Antibody Fv variants against a bacterial polymerase beta nucleotidyltransferase domain-containing protein

The target is a bacterial polymerase beta nucleotidyltransferase domain-containing protein, with the sequence: MIDEQRLKQTVQHIVEAAHPSRVILFGSYGRNEATENSDLDLMIIQPRVENQIEEMIHLRQILGSIGIGIDLLIYSEAEFERRRRVPGTVHYWAHREGRTLYEAAH

The starting Fv, numbered sequentially along each chain, is: VH: QVQLVQSGAEVKKPGASVKVSCKASGYTFTKDGTNWMRQAPGQGLEWMGWIDHEEGKATYADKFQGRVTFTLDTSISTAYMELSRLRSDDTAVYYCARLEVNPNREYNEKWGQGTLVTVSS VL: DVVMTQSPLSLPVTLGQPASISCRSSQSLLEPDGIIGLHWYLQKPGQSPQLLIYLASKRAWGVPDRFSGSGSGTDFTLKISRVEAEDVGVYYCMQVYDVPYTFGQGTKLEIK

Folding the sequences together gives this model.
């Protein structure tokens, strides 16, 4: 399992690389139910997203290996706002059960 | 057991405002939000907007933008809808609704009993 | 705005027989991740609406399994495998794909 210090470092690298408006920890870590086999699920919200897959690959390259599986979900602010009120979406669960690790002051 | 209890029926004159309350009981005021709908007599349903309970940020249907305000009083688990500059075609039953999730992550939606607002001269 | 069109608007059904209600959207409700932003509601006489089906095909908690939803893109169907007396009321589809969320006009189900 990842400790809080390593998590903070990971988030800081994401912030410096992607300049997100928000980073949300969700999934089993966000629910405080993570085990040794749990992936780290991060939702990265940016003002605009041109290509989700290219951005995910870019961030994975910057982060490298962190010793556990990591899922990076990247969405625009508009898409997050549209989807977070819809039950059954990953955006809904990230909003409902997630922990905001970073939010831009803007 | 979750319940949404709305304020009682109101009669208003054109140009006035109305404020409808929606009190949740039986669980914590969650991170979800409250949807507001209305139904004119003999007509279908119309979505008015939604307010997020954690951020207090509202989204309004364009038709109501500038006339409707959603607010919260989290200390009493209550959401409010205020509609201003009332017209006769605002006569409707107003509903609040919110999602409910059981331990198996299955969804339902609880609706208040409705509040009849009658606008007449 | 996304326009939701239901058919039929009036549906008389014999007890114990199947029923089918159609809903069509003016644009696709299908998201890139396969989520479909469509809900079905029942409003029984004198009551508030109740959720039956969410995301086109998922039953709300506590809804009997005789209710099912299907469809994709712009065409959606609510089916009741065997109509019971308690199923009487007005059925609405609702899109939750884009703001403002919009409802169909309703389908009144009656026992004949």
């Amino acid at each position: 399992m990842i400790d809080e210090q390593r998590l903070k470092q990971t988030v800081q690298h994401i912030v410096e690389a992607a300049h997100p408006s928000r980073v949300i920890l969700f999934g089993s870590y966000g629910r405080n139910e993570a085990t040794e086999n749990s992936d780290l699920d991060l939702m990265i919200i940016q003002p605009r997203v041109e290509n989700q897959i290219e951005e995910m690959i870019h961030l994975r390259q910057i982060l490298g290996s962190i010793g556990i599986g990591i899922d990076l979900l990247i969405y625009s602010e508009a898409e997050f706002e549209r989807r977070r009120r819809v039950p059954g979406t990953v955006h809904y669960w990230a909003h409902r059960e997630g922990r905001t690790l970073y939010e831009a002051a803007h | 057991q979750v319940q949404l209890v709305q304020s009682g029926a109101e009669v208003k004159k054109p140009g006035a405002s109305v404020k409808v309350s929606c009190k949740a009981s039986g669980y914590t005021f969650t991170k979800d939000g409250t949807n507001w709908m209305r139904q004119a007599p003999g007509q279908g349903l119309e979505w008015m907007g939604w307010i997020d309970h954690e951020e207090g940020k509202a989204t309004y249907a364009d038709k109501f933008q500038g006339r409707v305000t959603f607010t919260l009083d989290t200390s009493i688990s209550t959401a409010y809808m205020e509609l201003s500059r009332l017209r006769s075609d605002d006569t409707a039953v107003y509903y609040c609704a919110r999602l409910e999730v059981n331990p198996n992550r299955e969804y339902n939606e609880k609706w208040g009993q409705g509040t009849l607002v009658t606008v007449s001269s | 705005d996304v326009v939701m069109t239901q058919s039929p608007l009036s549906l008389p059904v014999t007890l114990g027989q199947p029923a089918s209600i159609s809903c069509r959207s003016s644009q696709s409700l299908l998201e890139p991740d396969g989520i479909i932003g469509l809900h079905w509601y029942l409003q029984k006489p004198g009551q508030s609406p109740q959720l039956l089906i969410y995301l086109a095909s998922k039953r709300a908690w506590g809804v009997p399994d005789r209710f099912s939803g299907s469809g994709s893109g712009t065409d959606f169907t609510l089916k009741i495998s065997r109509v019971e007396a308690e199923d009487v009321g007005v059925y609405y589809c609702m899109q939750v794909y884009d703001v403002p969320y919009t409802f169909g006009q309703g389908t009144k189900l009656e026992i004949k």

All structures and binding effects here are computational predictions, not experimental measurements.

The first variant carries VH Y107I in CDR-H3, where the tyrosine lies against target P87, G88, Y92 and W93 and hydrogen-bonds to W93 and the G88 backbone. The prediction suggests far better binding, and this variant becomes the baseline. Isoleucine keeps the packing on P87, Y92 and W93 without the hydrogen bonds, while VH D52 and E55 lose contacts. The contacts alone do not explain the gain, but a smaller nonpolar side chain may fit these rings better.

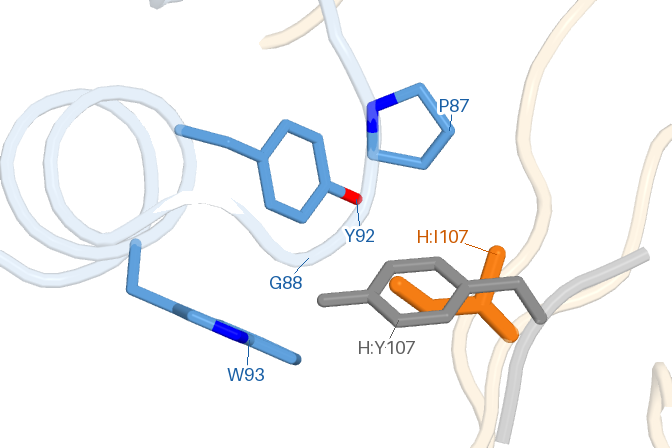
VH Y107I beside target P87, G88, Y92 and W93, with the old side chain gray, the new one orange and target residues blue. Only one of the repeated predictions is pictured each time, with dashes for its possible hydrogen bonds; the text follows the consensus of the predictions, so the two can differ.

VH F29S in CDR-H1 and VH E55T in CDR-H2 replace residues with no consistent target contact. The computed verdict is beneficial, and both changes join the baseline. S29 only grazes target R96 and T55 stays free, but VH K31 and E54 now engage target H95. The benefit is probably indirect and cannot be assigned to either change.

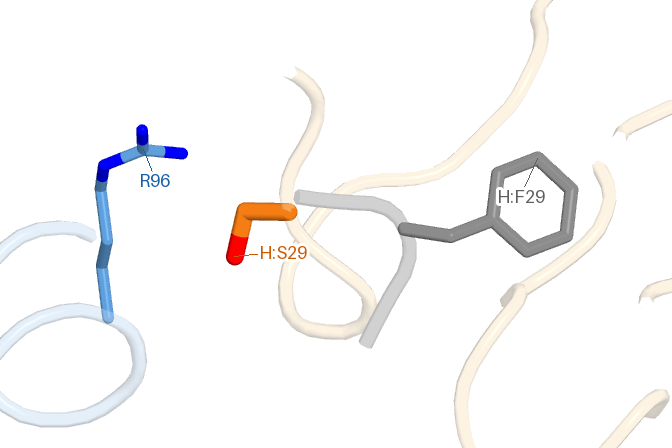
VH F29S near target R96.

VH Y27W alters a CDR-H1 residue that brushes target R96, and VL Y97E a CDR-L3 residue whose backbone hydrogen-bonds to target R82. The model says the pair weakens the interface, so the baseline stands. W27 makes no lasting contact, while VL E97 keeps the backbone bond and adds salt bridges to R82 and R83. These contacts do not account for the decline.

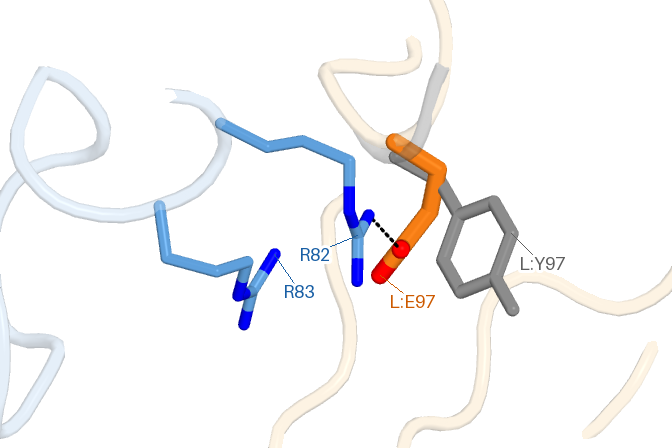
VL Y97E with target R82 and R83.

VH K31S in CDR-H1 is paired with VL V96Y in CDR-L3. The lysine rests on target H95 and R96, and the valine on target V86. With these changes, the binder is predicted to grip the target far worse. S31 hardly reaches R96, and Y96 covers V86 and P87. Lost lysine packing, crowding by the tyrosine, or both could be responsible.

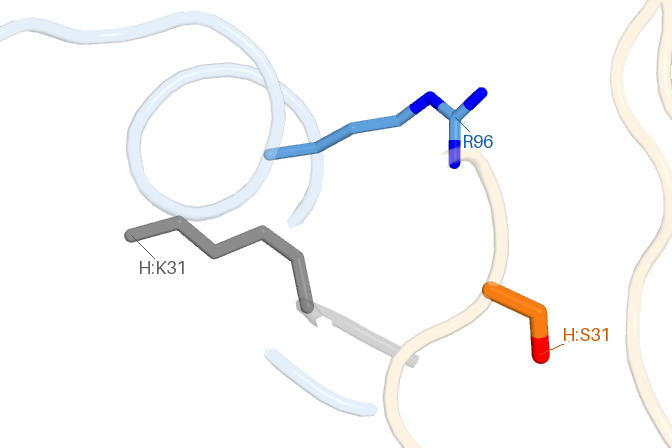
VH K31S near target R96, with the old binder laid onto the new pose.

VH V101D and R105K both lie in CDR-H3. The valine contacts target W93 and R96, while the arginine lies against target R31, W93 and E97, forming a salt bridge with E97. This variant is expected to stick far less well than the baseline. D101 gains a hydrogen bond to target Y92 and a salt bridge to R96; K105 keeps its salt bridge but packs only against W93. Stripping water from a carboxylate beside W93 may be costly, as may the reduced packing.

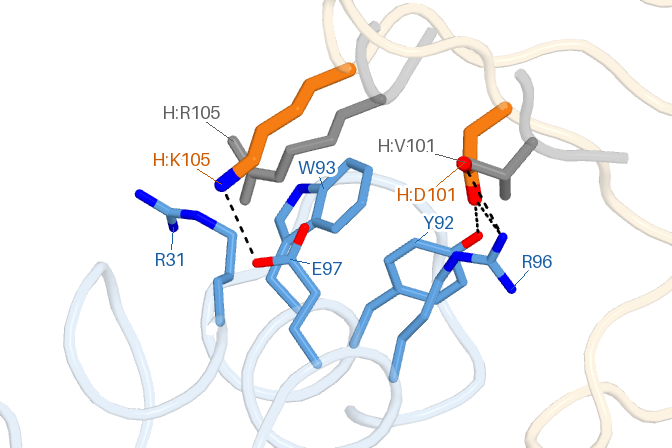
VH R105K and V101D with target R31, Y92, W93, R96 and E97.

VL E31L in CDR-L1 replaces a glutamate that pairs with target R82, leans on R83 and sits near the like-charged E79. The modelled interface is plausibly less stable, and the change is set aside. Leucine retains the R83 contact, VL Y97 adds a backbone hydrogen bond to R83, and VL D98 now pairs with R82. These gains apparently do not repay the glutamate's loss in this loop sequence.

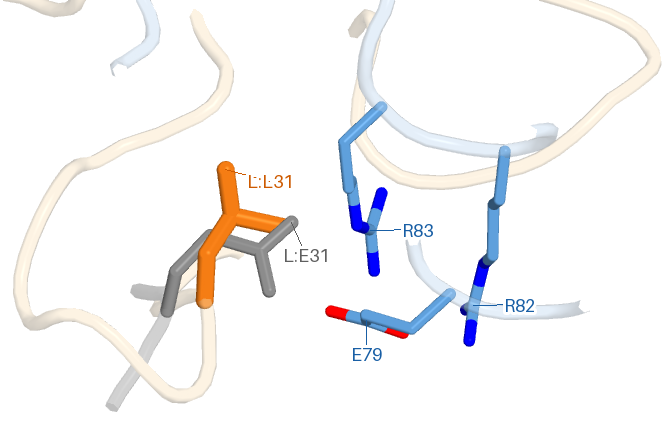
VL E31L with target E79, R82 and R83.

VL Y101L in CDR-L3 replaces a tyrosine resting against target R85. The calculation suggests poorer binding. Leucine finds no stable contact, which implies that the reach and flat face of the ring matter for supporting the arginine.

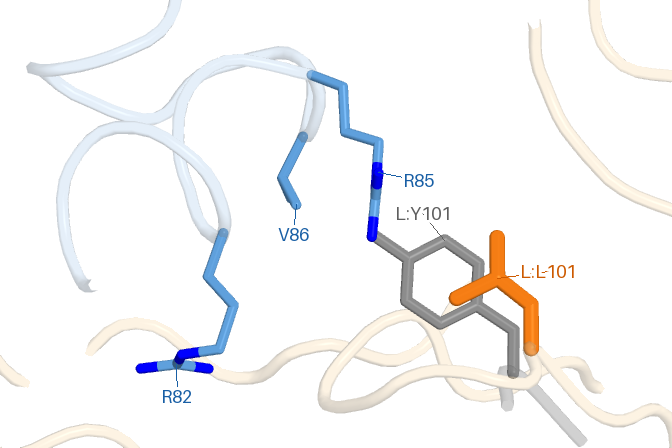
VL Y101L with target R82, R85 and V86.

VH K31T replaces the lysine on target H95 and R96, and VL D33Y a CDR-L1 aspartate paired with target R83. The predicted effect is strongly detrimental. T31 only skims R96, while Y33 reaches target L73, Y75 and the I74 backbone. The salt bridges from VH D32 to R96 and from VL E31 to target R82 also disappear, so disrupted charge pairing is a likely contributor.

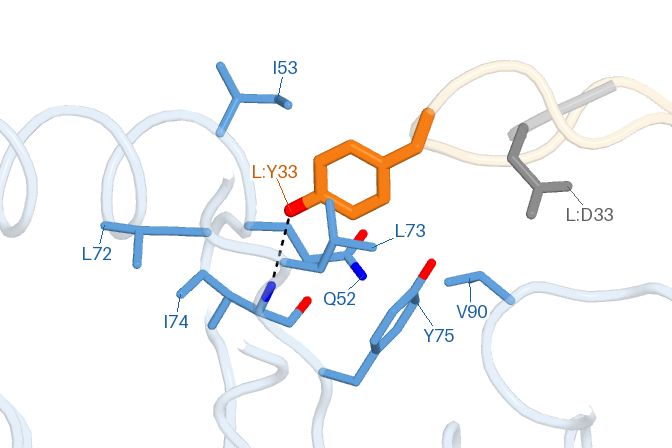
VL D33Y with target Q52, I53, L72, L73, I74, Y75 and V90.

VH K31D and I107L change that same lysine and the isoleucine lying on target P87, Y92 and W93. The model indicates a greatly weakened interface. It cannot place the binder reliably, so no new contacts can be read, and either change could be the cause.

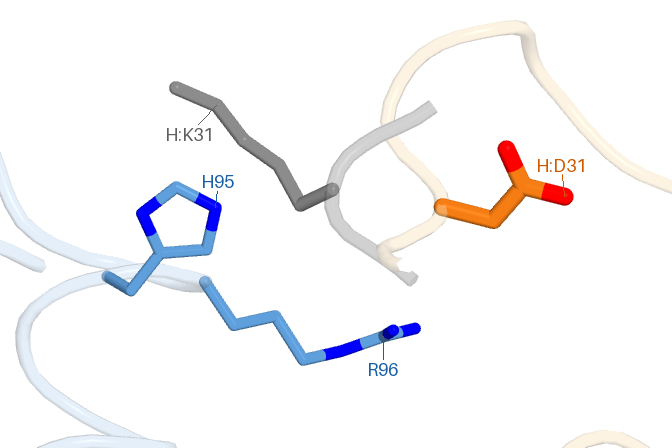
VH K31D near target H95 and R96, with the variant laid onto the earlier design's pose.

VL E31L is next combined with VL I35N, also in CDR-L1. The glutamate engages target R82 and R83, and the isoleucine lightly touches R83 and T89. With both changes, the binder is predicted to grip better, and it becomes the baseline. L31 stays on R83, N35 grazes target G88 and T89, and VL P32 now settles against target Y75, E79 and R83. Because E31L alone is unfavorable, I35N makes the difference in this pairing, perhaps by letting the loop reseat.

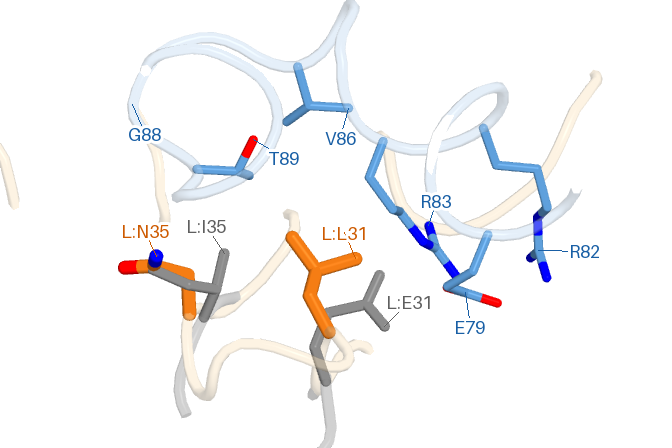
VL E31L and I35N with target E79, R82, R83, V86, G88 and T89.

VL Y54G removes a framework side chain from target P87, and VL D98G removes a CDR-L3 salt-bridge partner of target R82. The resulting binder is expected to hold the target far more weakly than the baseline. Neither glycine maintains contact, and VH I107, VL P32 and VL H39 also lose packing. The missing side chains and added flexibility may loosen the wider interface.

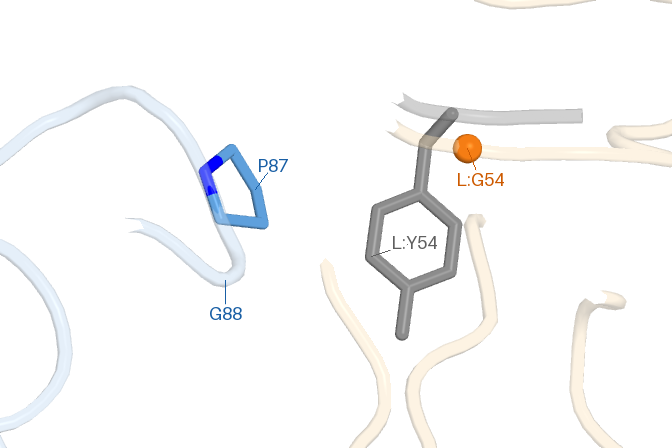
VL Y54G with target P87 and G88.

VH T59R in CDR-H2 accompanies VL Y54L. The threonine hydrogen-bonds to target R85, and the tyrosine sits on target P87. In the model, the interface is plausibly less stable. R59 makes no persistent contact, and although L54 still meets P87, VL H39 leaves it and VL P32 leaves target Y75. A positive charge near R85 or thinner coverage of P87 could explain the loss.

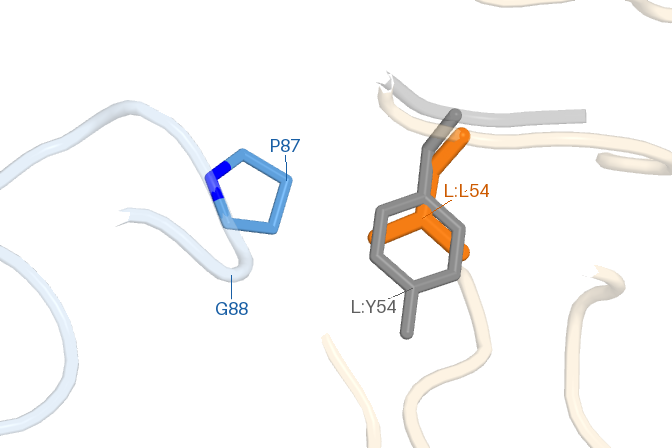
VL Y54L with target P87 and G88.

VH R105I and I107W replace the arginine spanning target R31, W93 and E97 and the isoleucine on P87, Y92 and W93. The prediction points to far poorer binding. No dependable bound arrangement emerges, so the loss of the E97 salt bridge and excess bulk at position 107 are only possible causes.

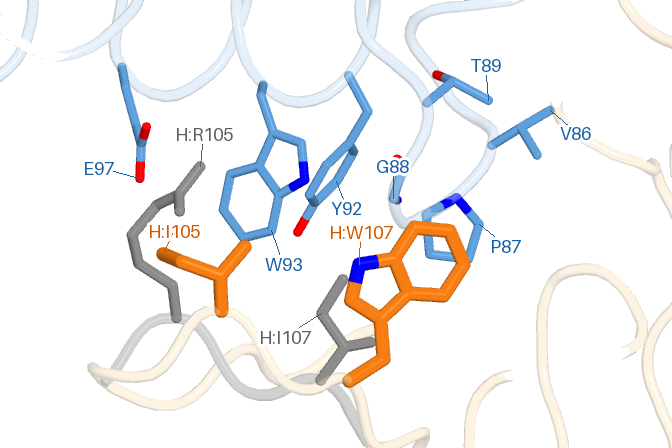
VH R105I and I107W near target P87, G88, Y92, W93 and E97, with the variant laid onto the earlier design's pose.

VH S29R, at a serine that just reaches target R96, is paired with VH I107L at the P87, Y92 and W93 patch. The computed verdict is strongly detrimental. The binder's placement is too uncertain for contacts to explain the result.

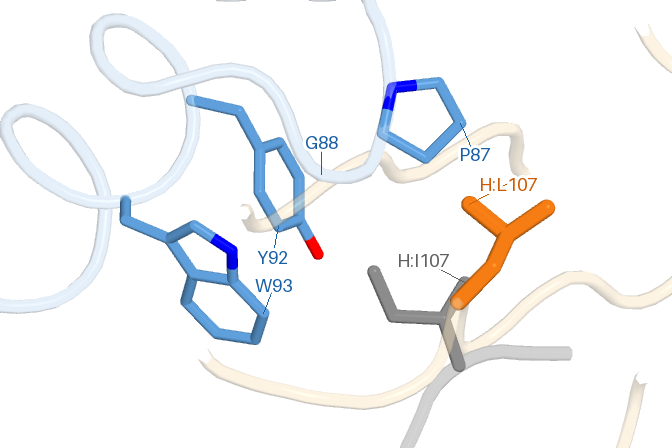
VH I107L near target P87, G88, Y92 and W93, with the variant laid onto the earlier design's pose.

VH T59W replaces the hydrogen-bond partner of target R85, alongside VH I107L at the same ring-lined patch. The model says the pair greatly weakens the interface, and it yields no trustworthy pose. I107L has now fared this way with three different partners. This suggests that the patch prefers isoleucine's branching close to the backbone, although no variant isolates the leucine.

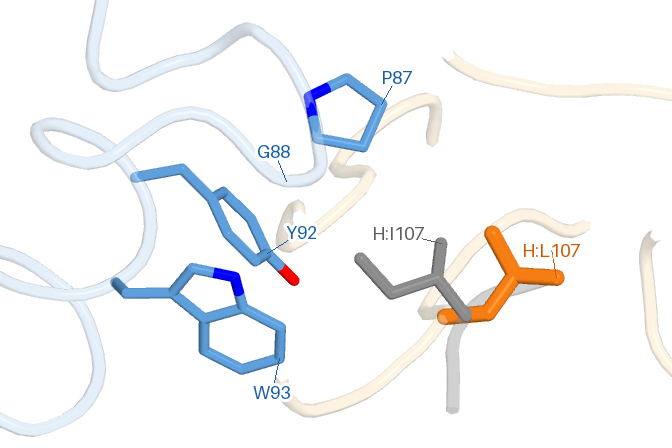
VH I107L with target P87, G88, Y92 and W93, after superposing the variant on the earlier design's pose.

VH L99P in CDR-H3 changes a leucine on target P87 and Y92, and VL P32D in CDR-L1 a proline on target Y75, E79 and R83. This binder is predicted to grip about the same, and the baseline is kept. P99 holds only P87, while VL D32 stays on Y75 and the like-charged E79 and hydrogen-bonds to target H91. That bond may offset the reduced packing, which extends to VH I107, VL H39 and VL Y54.

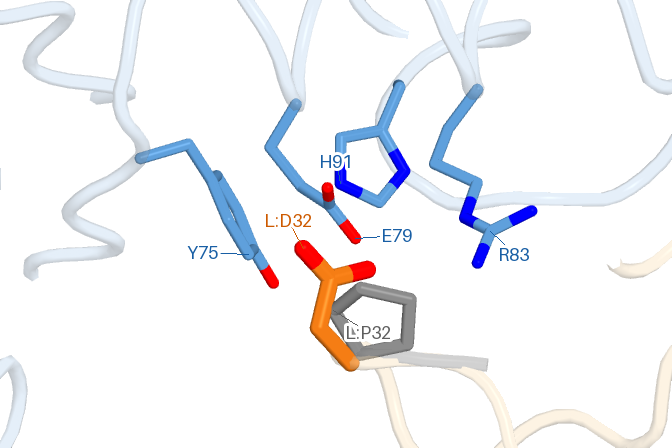
VL P32D with target Y75, E79, R83 and H91.

The best design carries VH F29S, E55T and Y107I with VL E31L and I35N, and is predicted to bind far better than the start. Its sequence is: VH: QVQLVQSGAEVKKPGASVKVSCKASGYTSTKDGTNWMRQAPGQGLEWMGWIDHETGKATYADKFQGRVTFTLDTSISTAYMELSRLRSDDTAVYYCARLEVNPNREINEKWGQGTLVTVSS VL: DVVMTQSPLSLPVTLGQPASISCRSSQSLLLPDGNIGLHWYLQKPGQSPQLLIYLASKRAWGVPDRFSGSGSGTDFTLKISRVEAEDVGVYYCMQVYDVPYTFGQGTKLEIK

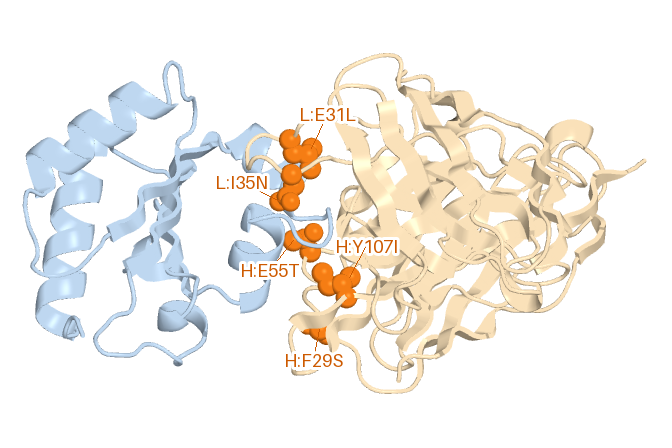
The final complex, with the target pale blue, the binder pale orange and side chains that differ from the start as orange spheres.

The predictions favor a closely fitted nonpolar center on target P87, Y92 and W93. Isoleucine at VH 107 has the clearest support, flanked by VH L99, VH V101 and the aromatic VL Y54. Around this center, they favor long basic side chains, with VH K31 along target H95 and R96 and VH R105 across target W93 and E97. The target's arginines are met by acids, with VH D32 at R96, VH D52 at R84 and VL D98 at R82, while target R85 takes the ring of VL Y101 and a hydrogen bond from VH T59. In CDR-L1, leucine at VL 31 is favored when asparagine occupies VL 35.

The predictions argue against leucine at VL 101 and tyrosine at VH 107. On the weaker evidence of paired changes, they also disfavor leucine or tryptophan at VH 107, short side chains at VH 31, an acid at VH 101, tyrosine at VL 33 or 96, and glycine at VL 54 or 98. Extra salt bridges do not by themselves ensure better predicted binding.